The target is a thioredoxin domain-containing protein from Coemansia, possibly a single domain of it.

Target sequence: MPVTQISDLDELRTAIRSNDRVIVNFGAGCCKNCQIMEPIYDKLSNEYSNIVFISVPIDNDEAVVKKYKIEVIPTFKFFEHSVEAGEVTGAIVCALMKGVKMLTAV

Starting minibinder sequence: MSLDEYLRKMDRFLERLEDVEFASPRDRERFERRFRRLKDKIRREGRPPEVAEVEANILDERGNRRRYRLRFFADGDNLWVKVVR

The predicted pose of the binder on its target:
């Protein structure tokens, strides 16, 4: 599935609540670490069709930053049945891949 | 991870319950109570457990009430949660 771009907080909350498994990439287009992770995130989104992959630009989005306490970008948050299952802070490929695998484990 | 870090991550989890679709406000209150008891037990035991579990009644994507077990485990510097049926 292609990565879903969401910039509205209410839309993001709805997506997390309405889908079994969600991953959210909090980042920015001008961020080098975010750019490094983008192709990996895209590849994972096509490999795991049972997960909704979301990207949220946090440029000038104080509400999202405050609600999700984003201190480092990129930050990846993992949700299962609306529960925050885990998080990866920073551009750490092996951690992102491990989190995806954990989210799909039975 | 250290006991202090584990307990801090449990506190952070509690702060993020706003988005969880508990089946009812009462189900949220029950979970919070159970979770705090678990945290107290872990604090008394003096070290992070390999696995800890708390029951939660949550709505699935179709709006049906489901009884899940939230299974907490440390992996490196991260506290992970698996939602188990």
């Amino acid at each position: 599935m292609p990565v879903t771009q969401i910039s509205d907080l209410d839309e993001l909350r709805t997506a997390i609540r309405s889908n079994d498994r969600v991953i959210v990439n909090f980042g920015a287009g001008c961020c080098k670490n975010c750019q490094i992770m983008e192709p990996i995130y895209d590849k994972l989104s096509n490999e795991y069709s049972n997960i909704v992959f979301i990207s949220v630009p946090i440029d000038n989005d104080e509400a999202v930053v405050k609600k999700y306490k984003i201190e480092v970008i990129p930050t990846f948050k993992f949700f299962e049945h609306s529960v925050e299952a885990g998080e990866v802070t920073g551009a750490i490929v092996c951690a992102l891949m491990k989190g995806v695998k954990m989210l799909t484990a039975v | 991870m250290s006991l202090d870090e584990y307990l801090r991550k449990m506190d952070r989890f509690l702060e993020r319950l706003e988005d969880v679709e508990f089946a009812s406000p009462r189900d949220r209150e029950r979970f919070e109570r159970r979770f705090r008891r678990l945290k107290d037990k872990i604090r008394r035991e003096g070290r992070p457990p390999e696995v800890a579990e708390v029951e939660a009644n949550i709505l699935d994507e179709r709006g049906n009430r489901r009884r899940y077990r939230l299974r907490f485990f440390a992996d490196g510097d991260n506290l992970w949660v698996k939602v188990v049926r």

All structures here are predicted, and every binding outcome is computed from them rather than measured.

Mutant E61I/Y68S gives a large predicted loss of affinity against the parent sequence, here the starting design. In a binder loop, I61 still touches target S18 and N19 and no longer puts an acid beside target D20. On strand 2, the small S68 cannot replace the tyrosine's contact with target H81, which may outweigh any relief from charge repulsion.

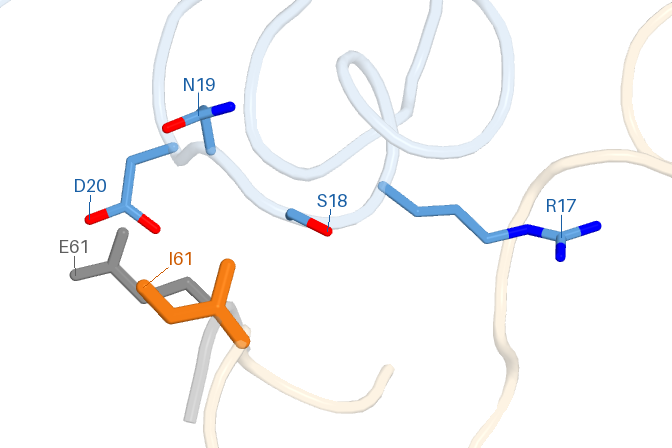
E61I near target S18, N19 and D20, with the old side chain gray, the new one orange and target residues blue. Only one of the repeated predictions is pictured each time, with dashes for its possible hydrogen bonds; some don't hold up in repeat predictions, and the text doesn't count them.

For F13R/D19E, predicted affinity relative to the parent sequence falls sharply. On binder helix 1, position 13 trades hydrophobic contact with target V83 for a salt bridge to target E84. The loop residue E19 keeps the bridges to target R13 and K67, but binder E21 loses its hold on target R17 and S82. The new charge pair apparently cannot make up for these losses.

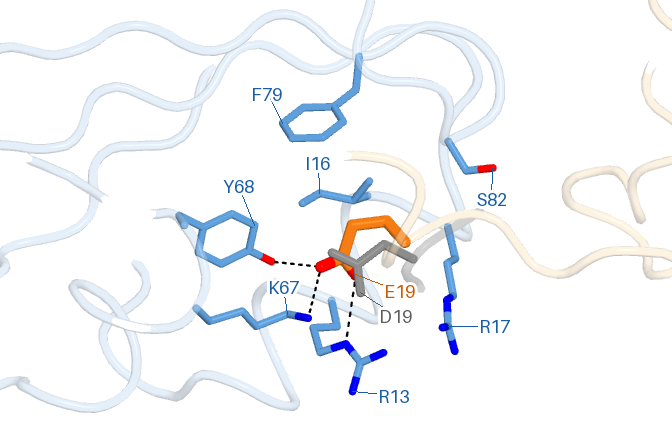
D19E with target R13, I16, R17, K67 and Y68.

As a pair, E18K/V20I is predicted to bind far less tightly than the parent sequence. Both edits lie in the loop after binder helix 1. I20 meets target V83 as the valine does, while K18 gives up a salt bridge to target K67 and a backbone hydrogen bond to target R17. A lysine probably suits this basic patch poorly.

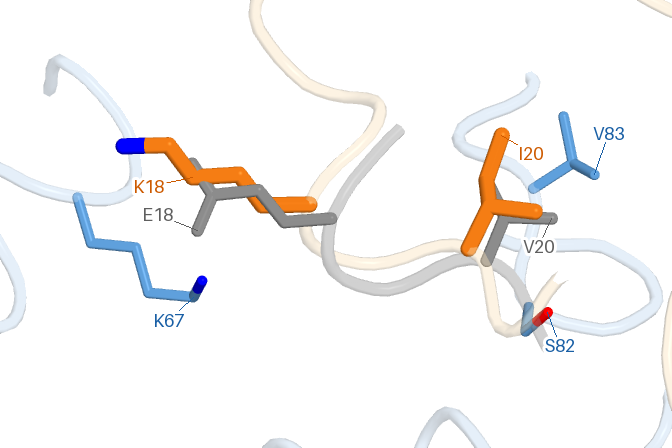
V20I and E18K with target K67, S82 and V83.

The E21F/F73I form of the binder is modelled to grip the target less tightly. In the loop, F21 only grazes target S82 and V83, where the glutamate forms a salt bridge with target R17. On strand 2, I73 keeps the contact with target M102, so the lost charge pair is the more visible cost.

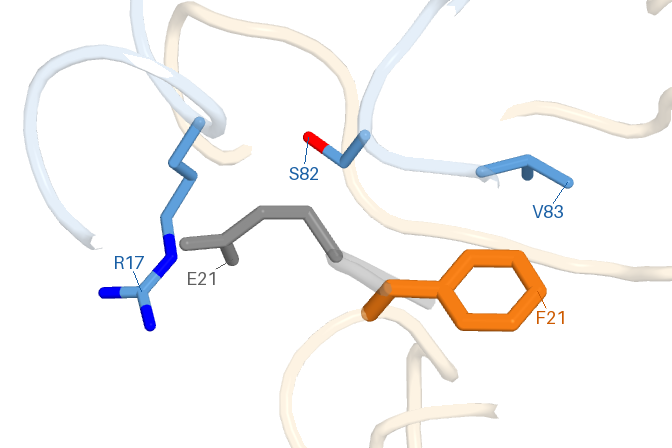
E21F with target R17, S82 and V83.

With E21I/I58R applied, predicted binding is greatly reduced. R58, on binder strand 1, gains a hydrogen bond to the backbone of target H81. However, I21 drops the bridge to target R17, and binder D19 and V20 lose target K67 and V83 respectively. A hydrophobic residue at 21 again seems a poor partner for the arginine.

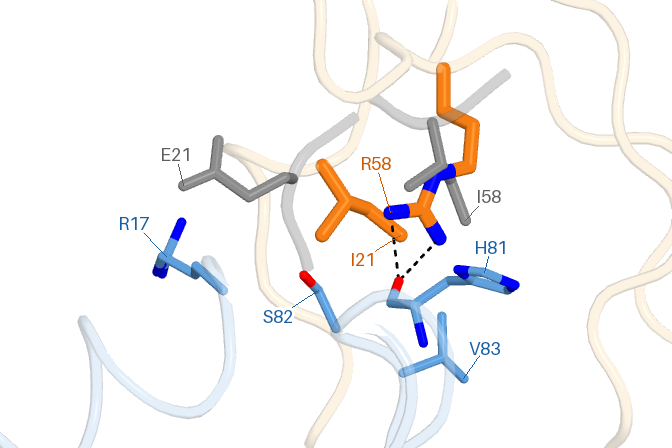
E21I and I58R with target R17, H81, S82 and V83.

Mutant F13W/Y68V gives a predicted loss of affinity. Binder W13 stays against target V83 and adds a hydrogen bond to the backbone of target E84. Binder V68, like the earlier serine, makes no lasting contact, which suggests that reaching target H81 from here takes a larger side chain.

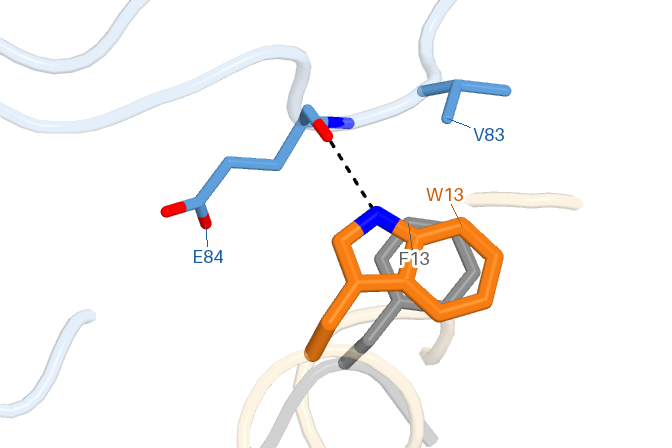
F13W with target V83 and E84.

For W80L/K82S, predicted affinity drops steeply. On binder strand 3, W80 covers target F78, A85, G86, G99 and M102, and leucine retains only M102. Binder K82 pairs with target E80 and hydrogen-bonds to the backbone of target M102, L103 and A105, all of which serine forfeits. Both replacements look too small for their sites.

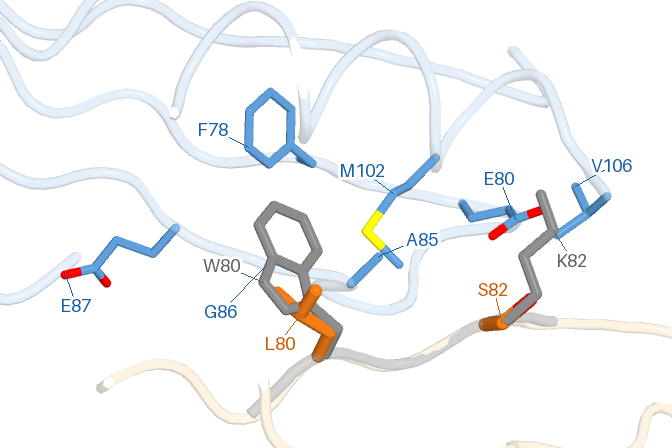
W80L and K82S with target F78, E80, A85, G86 and M102.

Taken together, L70F/V83P is predicted to bind more tightly than the parent sequence. On binder strand 2, F70 sets a larger hydrophobic surface against target V83. On strand 3, P83 stays against target E80 and H81 but loses a backbone hydrogen bond to E80. Binder R16 exchanges its salt bridge with target E84 for hydrogen bonds to the backbone of E84 and A85. Closer packing or proline's rigidity may help, though neither edit is tested alone. Both are carried forward in the new parent sequence.

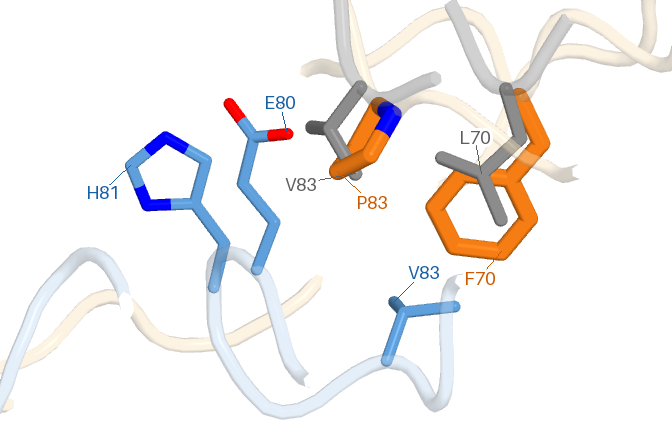
V83P and L70F with target E80, H81 and V83.

The L17H/E18I form is expected to grip the target far less tightly than this new parent. At the end of binder helix 1, H17 loses the leucine's contact with target V83. Binder I18 lies against target K67 and Y68 but cannot form a salt bridge. Binder R16 also loses its bonds to the target backbone, so the disturbance seems to spread.

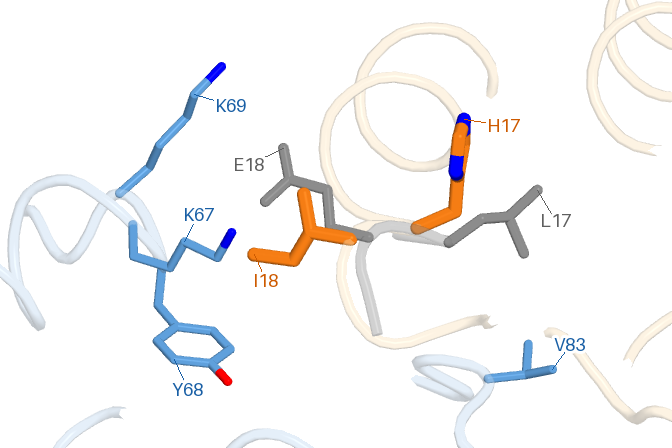
E18I and L17H with target K67, Y68, K69 and V83.

With E21H/D75S applied, predicted binding is reduced. Binder H21 replaces the salt bridge to target R17 with a hydrogen bond. On strand 2, S75 touches target M102 but gives up the aspartate's bridge to target K98. Neutral polar groups appear to be weaker partners than acids for these basic residues.

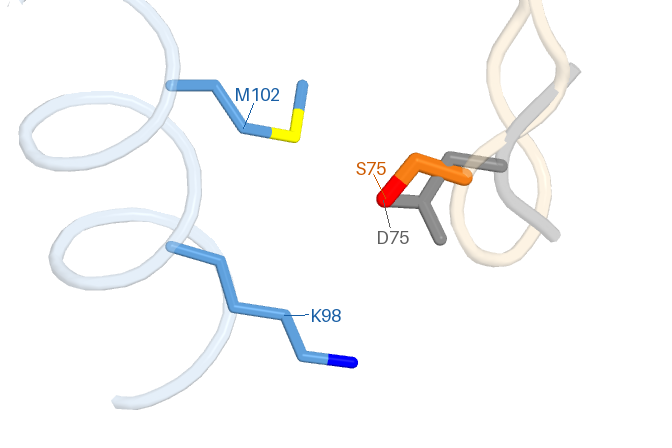
D75S with target K98 and M102.

Mutant L59W/V81L gives a large predicted loss of affinity. On binder strand 1, L59 only brushes target R17, and W59 finds no stable partner. On strand 3, L81 keeps the backbone hydrogen bond with target A85 and reaches target V83, while binder F13 leaves V83 and binder R16 loses its bonds to the target E84 backbone. The added bulk may displace helix 1.

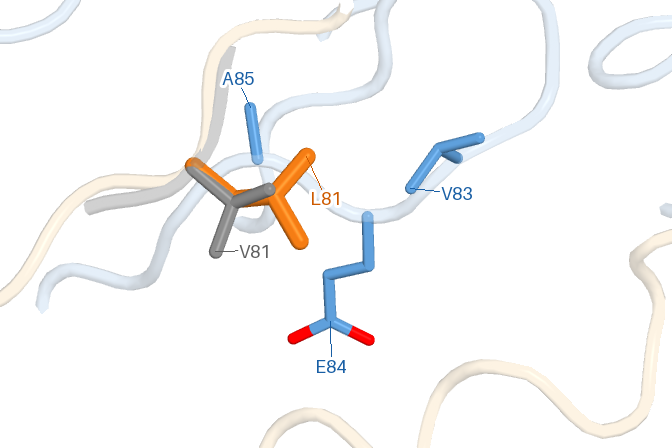
V81L with target V83, E84 and A85.

For L59Y/E61D, predicted affinity falls a long way. Binder Y59 also has no consistent target contact. The shorter D61 merely skims target R17 and S18, losing the glutamate's contacts with target N19, D20 and H81. Binder L17 leaves target V83 as well, hinting at a wider shift.

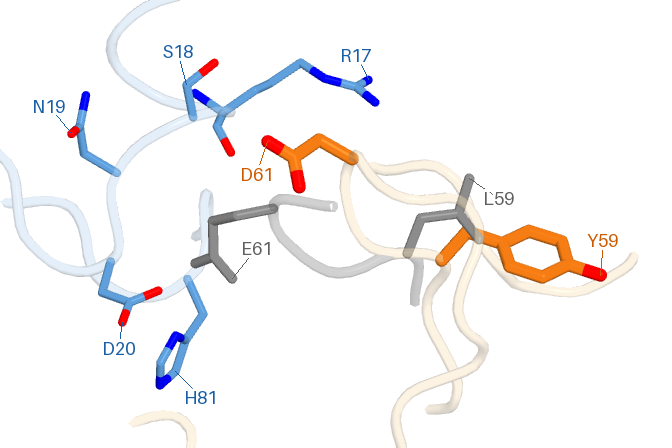
E61D and L59Y with target R17, S18, N19, D20 and H81.

As a pair, L17V/F73I is predicted to bind much less tightly than the parent sequence. Binder V17 seems too short to reach target V83, and binder R16 again lets go of the target backbone. Binder I73 still meets target M102, but it appears only in mutants predicted to be weaker, so it may contribute to the loss.

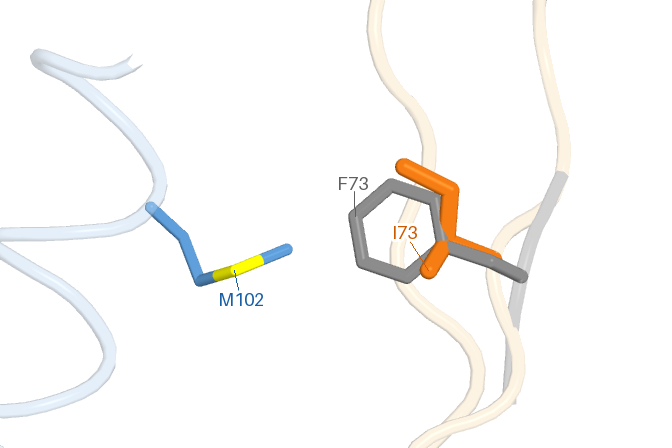
F73I with target M102.

The V81I/P83Y form is modelled to grip the target far less tightly, and its position on the target cannot be predicted reliably. In the parent sequence, these strand 3 residues bond to the backbone of target A85 and rest against target E80 and H81. Larger side chains might crowd this edge, but there are no dependable contacts to explain the result.

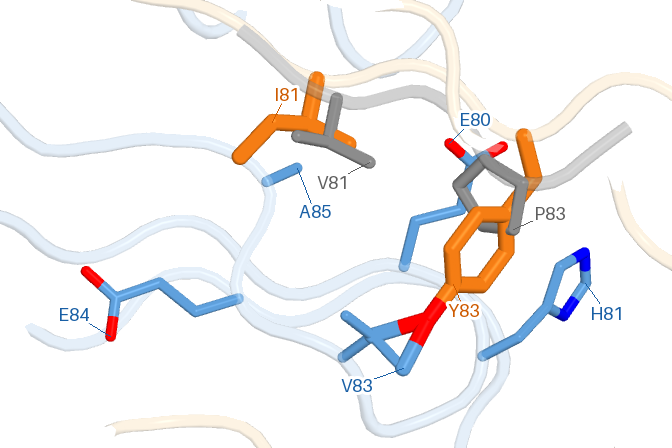
P83Y and V81I with target E80, H81, V83 and A85.

With E18T/D19K applied, predicted binding is sharply reduced. Binder T18 loses the bridge to target K67, and binder K19 loses the bridges to target R13 and K67 along with contacts to target I16 and Y68. The loop now presents a positive charge to a basic surface, a likely source of repulsion.

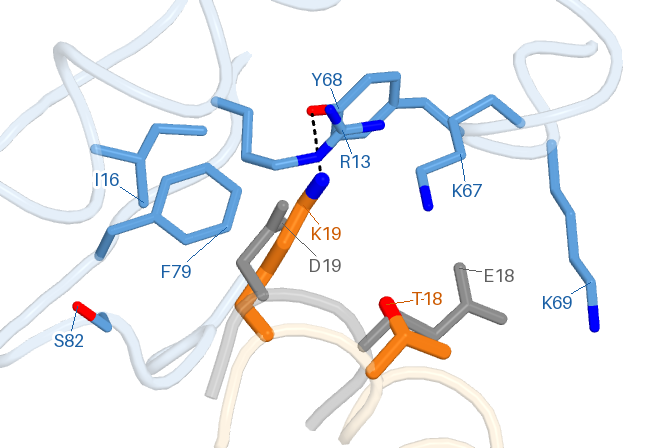
D19K and E18T with target R13, I16, K67 and Y68.

Mutant R16E/E21D gives a large predicted loss of affinity. Binder D21 preserves the salt bridge to target R17. Binder E16 loses the hydrogen bonds to the backbone of target E84 and A85 and places an acid next to E84, making the charge reversal the likelier cause.

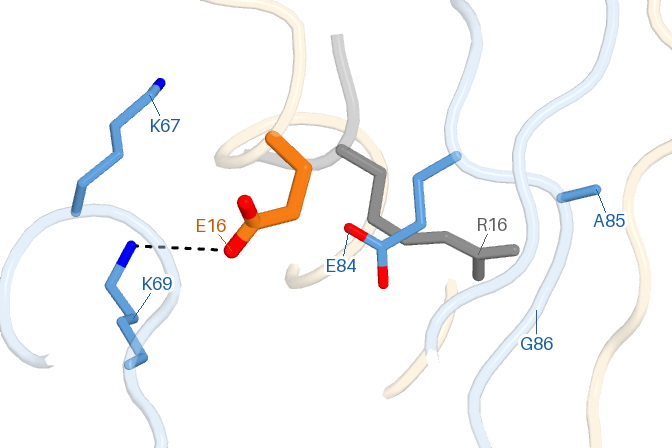
R16E with target E84, A85 and G86.

For D19Y/E61P, predicted affinity relative to the parent sequence rises. Binder Y19 gives up the salt bridges to target R13 and K67 but lies against target R13, I16, R17 and F79, with hydrogen bonds to target R17 and Y68. Binder P61 touches only target S18, removes the acid near target D20 and may stiffen its loop. Broad aromatic contact plausibly outweighs the lost charge pairs, though the credit cannot be split. Both edits are kept.

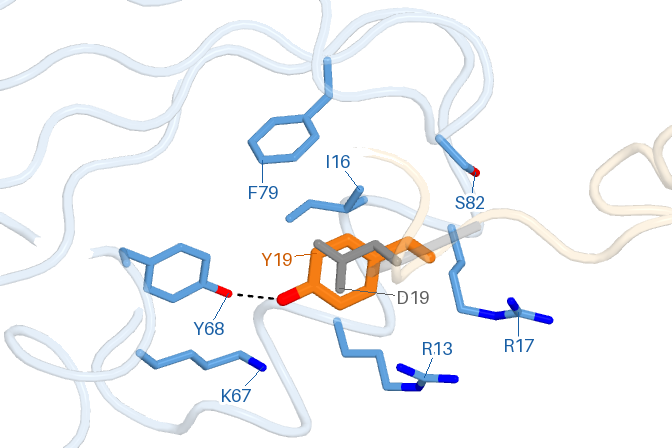
D19Y with target R13, I16, R17, Y68 and F79.

The best design overall carries D19Y/E61P/L70F/V83P and has a confidently predicted interface: MSLDEYLRKMDRFLERLEYVEFASPRDRERFERRFRRLKDKIRREGRPPEVAEVEANILDPRGNRRRYRFRFFADGDNLWVKPVR

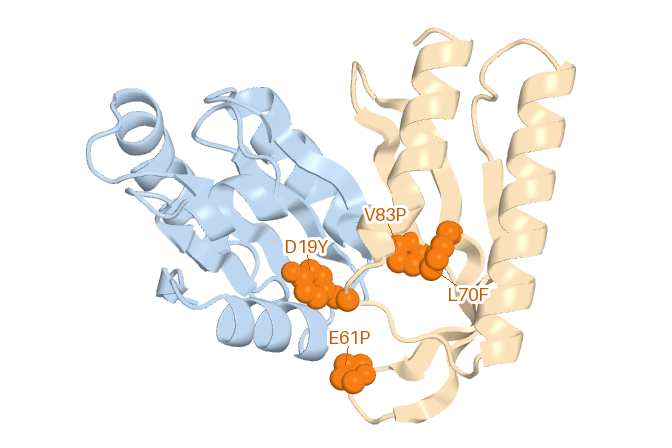
The final complex, with the target pale blue, the binder pale orange and side chains that differ from the start as orange spheres.

The predictions favor hydrophobic cover of target V83 by binder F13, L17, V20 and F70, and aromatic side chains nearby: binder W80 across target F78, G86 and M102, binder Y19 against target I16 and F79, and binder Y68 at target H81. They favor acids at binder 18, 21 and 75, facing target K67, R17 and K98. Long basic side chains suit binder 16 and 82, which bond to the target backbone near E84 and E80. Binder V81 pairs its backbone with target A85, and proline fits at binder 61 and 83.

The predictions disfavor lysine at binder 18 or 19, an acid at 16, smaller residues at 17, 68, 80 or 82, and extra bulk at 59 or 81. Because every mutant combines edits, each of these preferences is an inference.